Minibinder design against a Roseibium DUF4087 domain

The binder covers a patch of strands and loops on the DUF4087 domain-containing protein from Roseibium, reaching to the end of the target chain. The patch mixes exposed aromatic rings with polar side chains and backbone groups. The binder is a helical miniprotein of 92 residues. All structures and binding effects described here come from computation, and none has been measured in a laboratory.

Target sequence: MDGNWKIFRAAGLSVFLTGALGSGWAAAAETRCGWIQNPTPGNWWFTDADETWTIRTQGTPWEPLGMDRIGDISAGDYRKSNGNYGYGCACAEADTSIYEGEPYITAIHSFTQIPLSRCDSDPALAQ

Starting binder sequence: MSFLERQLKKAEKKENKIEILLEIVREFKKKAKTEEEKEVLENAEKIIEELKGKKISFVFNMIKALLLEYPESEVLNEAAEYIELVYEVIKR

The two are predicted to dock like this:
Amino acid sequence: MDGNWKIFRAAGLSVFLTGALGSGWAAAAETRCGWIQNPTPGNWWFTDADETWTIRTQGTPWEPLGMDRIGDISAGDYRKSNGNYGYGCACAEADTSIYEGEPYITAIHSFTQIPLSRCDSDPALAQ
Amino acid sequence: MSFLERQLKKAEKKENKIEILLEIVREFKKKAKTEEEKEVLENAEKIIEELKGKKISFVFNMIKALLLEYPESEVLNEAAEYIELVYEVIKR
């Protein structure tokens, strides 16, 4: 059950390793809107039009830079699925990476929780 | 053919992905040994129904996380394992 729990180091190593041919590092921050999921303690994903990105999973010490910008999503417009845990809708400016075939958010530069209706009505977030 | 093999064959077709997940949860409801396990699987089934229409990666992650909150439960851990195996086929 550890496939999604790989430790990811900060983007700084990737920048140093790829600087000479660097088109990959130029794709850092993007504005993404979608579902912010926290169904159980320590498990966080973000689902946008492109991917379901791992923010953090329990059992690892790793989390993205700026994780604290997410805040308490249960205080906003939110759907409970497990006690006070569940999911909401948000837009974020974030860095992403594909590491060993798995999609991650590596940094969060801004995070804004928005009405659930914005995600409910977005066809790019459907199946 | 075993239940798992039937679900893996359905997953290869990449059709009715939510129904595959429901069938796994319903199968493990039959195997539940405690009231807690039964309640967790009933809640998972309810959440899957609520999330029909959402991307399968969203739904699988939600349900897998709920089941793995109970690390000492053989039934719930086996259900999570079946879900992971099916999901790996789906996302290829």

The binder meets the target mainly through helix 3, helix 4 and the loop joining them. Every mutation is in the binder. Each mutant is made from the running best, initially the starting design, and compared with it.

A65P replaces a helix 4 alanine that rests against target P39, T40 and W45. The mutation is predicted to stabilize the complex, and this mutant becomes the running best. Proline keeps the same neighbors, and binder M62 now also reaches target G86. Although proline often disrupts helices, its compact ring probably adds nonpolar surface here without needing much more room.

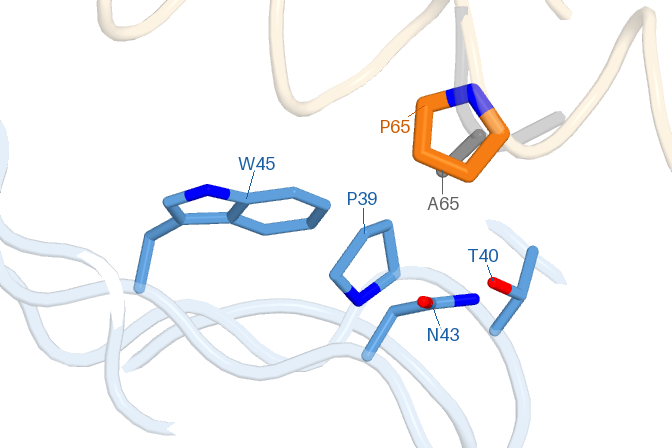
A65P beside target P39, T40 and W45, with the old side chain in gray, the new one in orange and target residues in blue. Each close-up shows one of several predicted models, with close polar atoms joined by dashes; the description keeps to bonds found in a majority of the models.

F58W enlarges a helix 4 ring that lies against target W35, Q37 and Y87, at a position whose backbone hydrogen-bonds to Q37. The complex is predicted to be strongly destabilized. Tryptophan touches the same residues, but the bond to Q37 disappears, as does the one from binder K55 to the backbone of target A124. The bulkier ring may push the binder out of register.

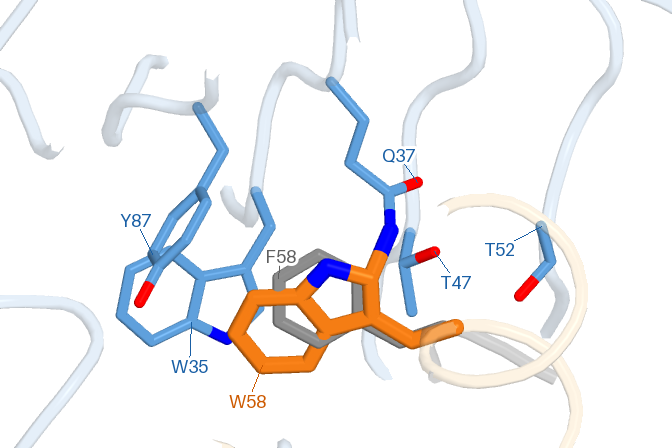
F58W among target W35, Q37, T47, T52 and Y87.

L66R puts a charged side chain in place of a helix 4 leucine that contacts target N82. Predicted stability is essentially unchanged, so leucine stays. Arginine keeps the contact and adds a hydrogen bond to N82, which may only repay the cost of shedding water and fixing a flexible side chain.

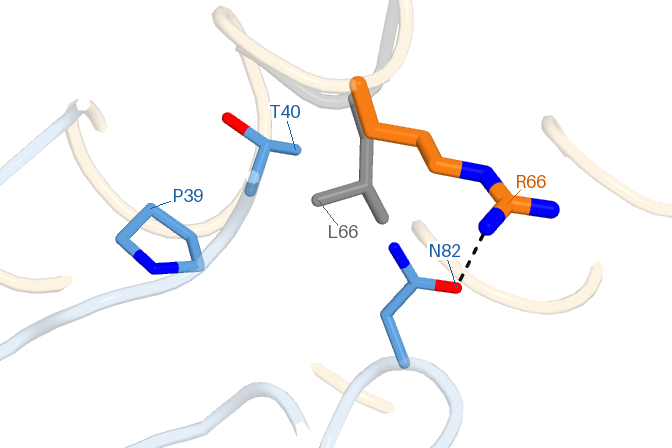
L66R near target P39, T40 and N82.

F58H swaps the phenyl ring against target W35, Q37 and Y87 for a smaller, polar one. This is predicted to destabilize the complex. Histidine retains those contacts and the backbone bond, and even adds another hydrogen bond to Q37. Partly burying its ring nitrogens between aromatic residues may cost more than that bond returns.

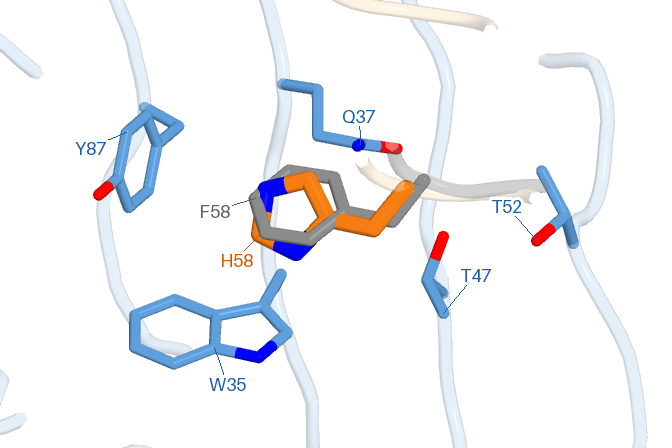
F58H with target W35, Q37 and Y87 around it.

K17M changes a helix 2 lysine that has no lasting contact with the target. The prediction shows no appreciable difference, and the mutation is not kept. Methionine only grazes target Q127, while binder I56 gains a backbone hydrogen bond to that residue. Contacts with a chain end, which is often mobile, may be worth little.

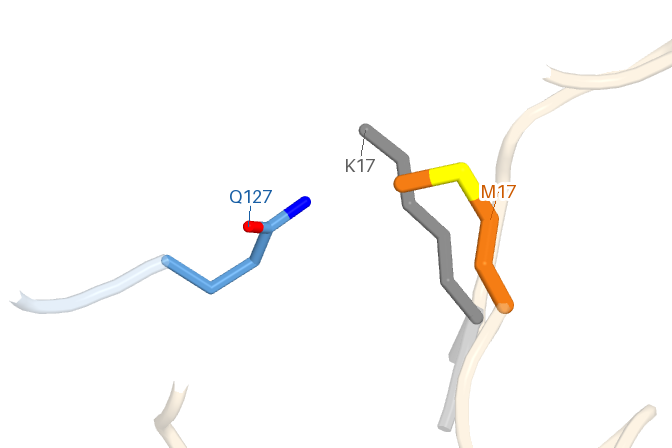
K17M and target Q127.

K55N shortens the loop lysine that hydrogen-bonds to the backbones of target D48, A49 and A124 and lies along L125. A large destabilization of the complex is predicted. Asparagine makes none of those bonds and leans on target T47 and Q127 instead. The bonds from binder G53 to target Q127 and from binder S57 to target T52 also go. Lysine's length and charged tip seem to tie two separate stretches of the target to the binder.

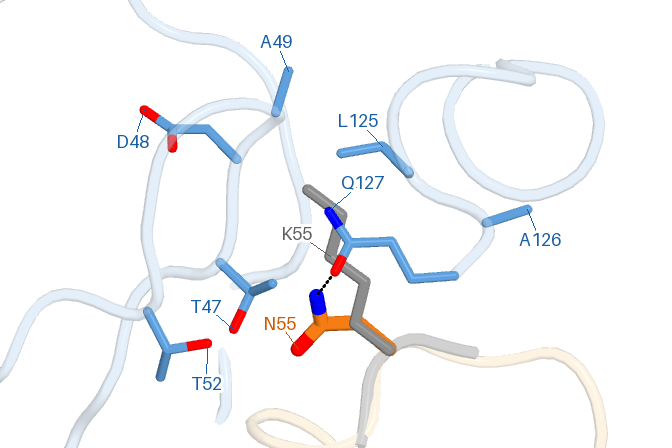
K55N near target T47, D48, A49, L125 and Q127.

N43Q lengthens a helix 3 asparagine that hydrogen-bonds to the backbone of target S81. The complex is predicted to be about as stable as before, and asparagine remains. Glutamine makes the same bond, so either amide apparently serves.

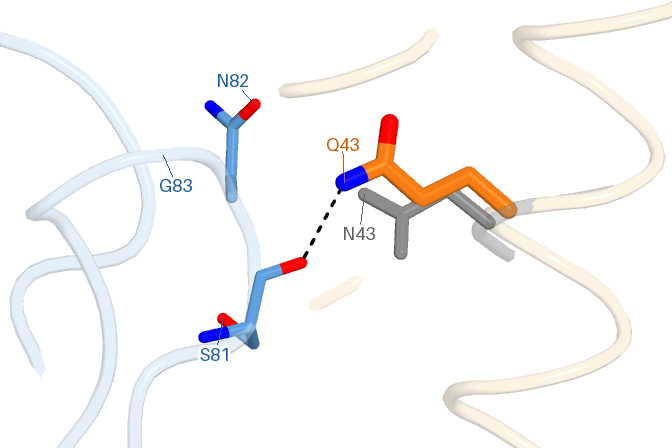
N43Q beside target S81, N82 and G83.

P65I places a branched side chain where proline meets target P39, T40 and W45. The mutation is predicted to destabilize the complex severely. Isoleucine touches the same residues, but the binder's loop contacts rearrange: K55 loses its bonds to target D48 and A124, gaining contact with T47 and a backbone bond to L125. The extra bulk plausibly wedges helix 4 outward and disturbs the loop before it.

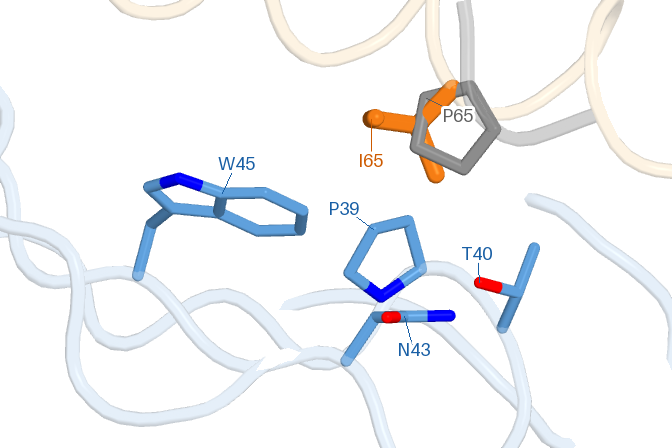
P65I against target P39, T40 and W45.

P65K tries a long, charged side chain at that same spot against target P39, T40 and W45. Here the predicted result is a much less stable complex. The binder shifts on the target, and lysine leaves the site to hydrogen-bond with target Y104. Binder K55 loses its bond to target A124, and binder F58 its bond to target Q37. Taken with alanine, proline and isoleucine, this suggests room for only a compact residue.

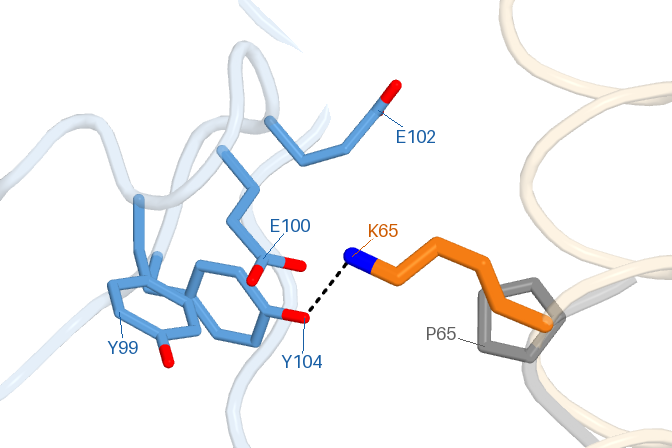
P65K near target Y99, E100, E102 and Y104, with the old binder laid onto the new pose.

F58T removes the ring that sits against target W35, Q37 and Y87. Little change in stability is predicted, and phenylalanine is retained. Threonine keeps the W35 contact and the backbone bond to Q37. Meanwhile binder L51 reaches target W35, and binder E50 contacts target R79 and hydrogen-bonds to Y87, perhaps making up for the missing ring. The position thus seems able to do without an aromatic residue, while a larger or polar ring fits poorly.

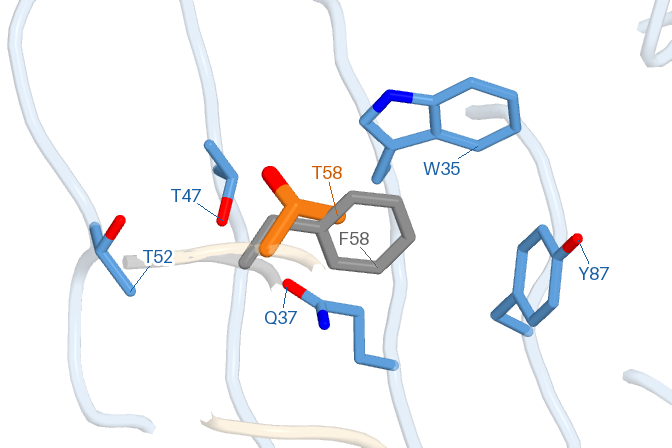
F58T among target W35, Q37, T47, T52 and Y87.

E69P replaces a glutamate, further along helix 4, that touches target T40 and hydrogen-bonds to N82. The predicted effect is neutral, and the running best stands. Proline makes no steady contact with the target, which suggests that the glutamate's interactions contribute little.

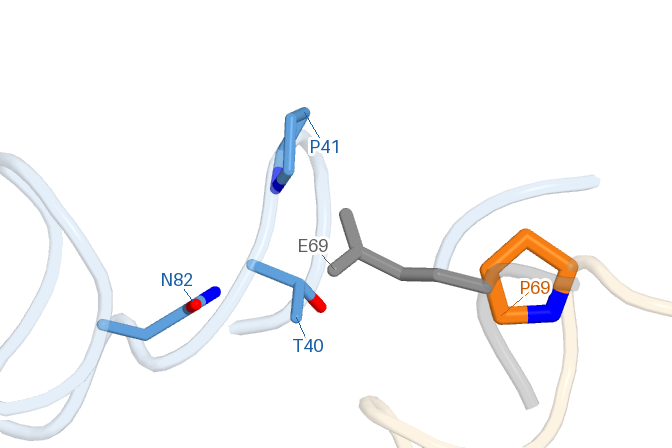
E69P near target T40, P41 and N82.

S57H alters a helix 4 serine that both touches target T52 and hydrogen-bonds to it. The prediction is that histidine destabilizes the complex. It still touches T52, but the hydrogen bond is gone. A short hydroxyl probably suits this close approach better than a ring does.

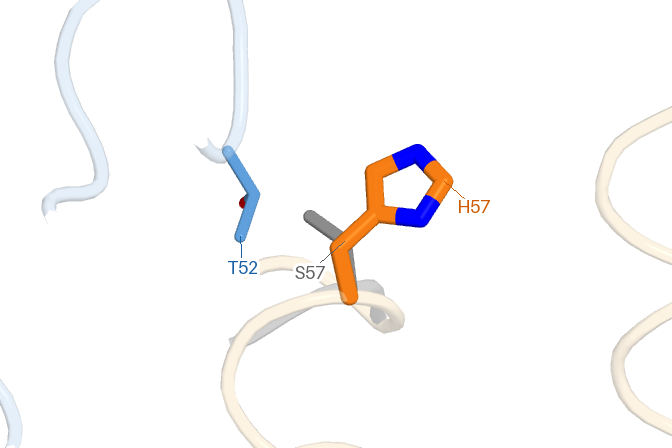
S57H next to target T52.

N61K exchanges a helix 4 asparagine lying on target W45 for lysine. The complex is predicted to be stabilized, and the mutant, which also carries A65P, becomes the running best. Lysine spans target W45 and T52, and binder F58 now reaches target T47, while binder S57 packs less against T52 but keeps its hydrogen bond. Lysine's long hydrocarbon stem likely covers this surface better than a short amide, and its charge could interact favorably with the tryptophan ring.

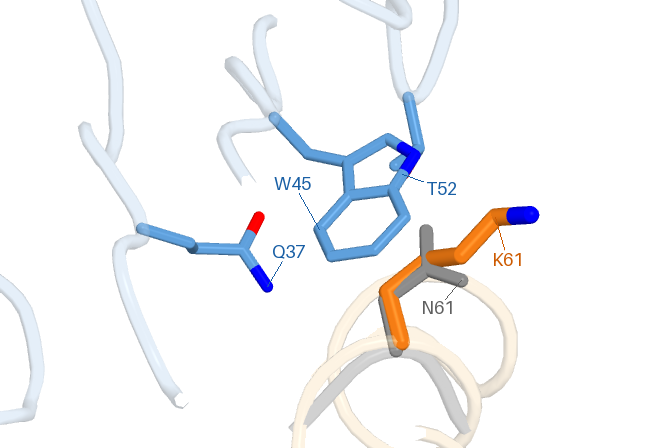
N61K with target Q37, W45 and T52.

K55N is now made with K61 present, again replacing the lysine that bonds to the backbones of target D48, A49 and A124 and contacts L125. It is predicted to destabilize this complex greatly as well. Asparagine once more settles against target T47 and Q127, and binder S57 trades its hydrogen bond to target T52 for simple contact. The new lysine at 61 apparently cannot make up for the one lost at 55.

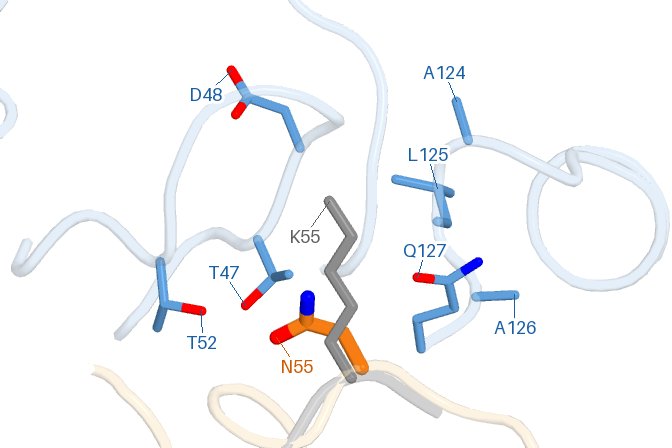
K55N near target T47, D48, A124, L125 and Q127.

E50D shortens a helix 3 glutamate that has no regular target partner in the running best. Stability is predicted to stay about level, so glutamate is kept. Aspartate finds no partner either and carries the same charge, leaving little to distinguish the two.

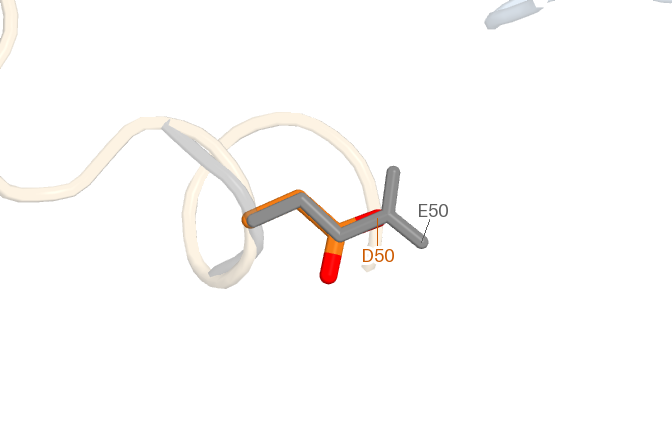
E50D, with no target residue close enough to be drawn.

I18L changes the branching of a helix 2 isoleucine that just brushes target Q127. The mutation is predicted neither to stabilize nor to destabilize the complex noticeably, and it is not carried forward. Leucine loses the faint contact, which was probably incidental.

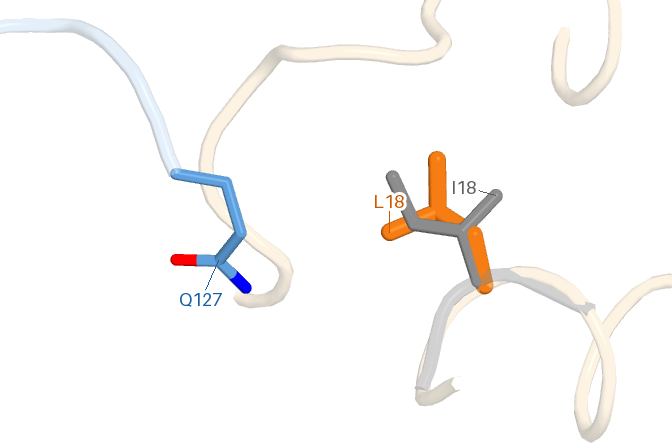
I18L and target Q127.

M62N puts a short amide in place of the helix 4 methionine nestled among target Q37, P39, G86 and Y87. A destabilized complex is predicted. Asparagine reaches only P39, and binder P65 loses touch with target P39 and W45. New contacts elsewhere, including a hydrogen bond from binder N43 to target N82, do not compensate. Methionine's flexible, nonpolar chain probably fills a hollow that asparagine leaves partly empty.

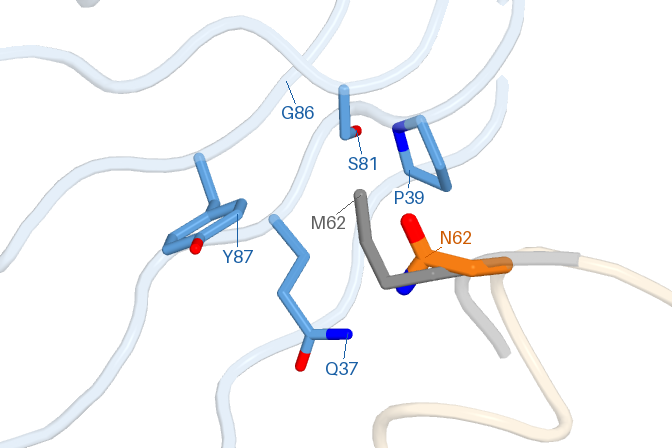
M62N among target Q37, P39, S81, G86 and Y87.

The best design overall is N61K+A65P. Its complex is predicted to be far more stable than that of the starting design, and its interface is modelled with confidence.

Final binder sequence: MSFLERQLKKAEKKENKIEILLEIVREFKKKAKTEEEKEVLENAEKIIEELKGKKISFVFKMIKPLLLEYPESEVLNEAAEYIELVYEVIKR

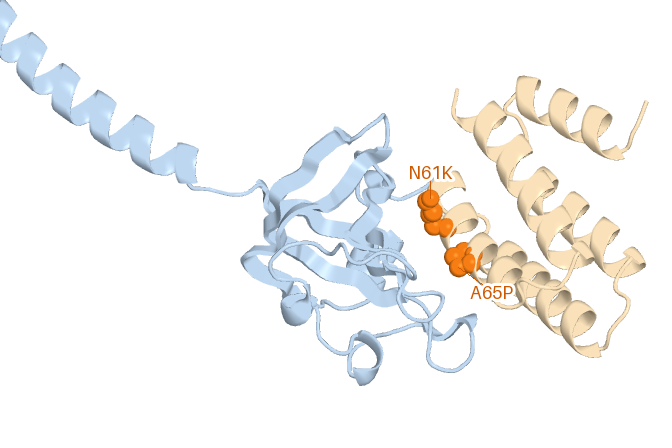
The whole final complex, with the target in pale blue, the binder in pale orange and the side chains that differ from the start as orange spheres.

On this target, the predictions favor a binder that lays a closely fitted helix across W35, Q37, P39, W45 and Y87 and anchors the preceding loop to the target's backbone. In that loop, binder position 55 favors lysine, which reaches the backbones of target D48, A49 and A124. Along the helix, the predictions favor serine at 57 to hydrogen-bond with target T52, lysine at 61 to lie across target W45 and T52, a long nonpolar methionine at 62, and a compact residue at 65, where proline does best of those tried. Phenylalanine suits 58, although threonine does about as well.

The predictions disfavor short amides at binder positions 55 and 62, histidine at 57 or 58, tryptophan at 58, and branched or long side chains at 65. Binder positions 17, 18, 43, 50, 66 and 69 tolerate the substitutions tried without gaining from them. An extra hydrogen bond is not enough by itself: the predicted gains come from side chains that fit the surface around target W45 while leaving the bonds of binder K55 intact.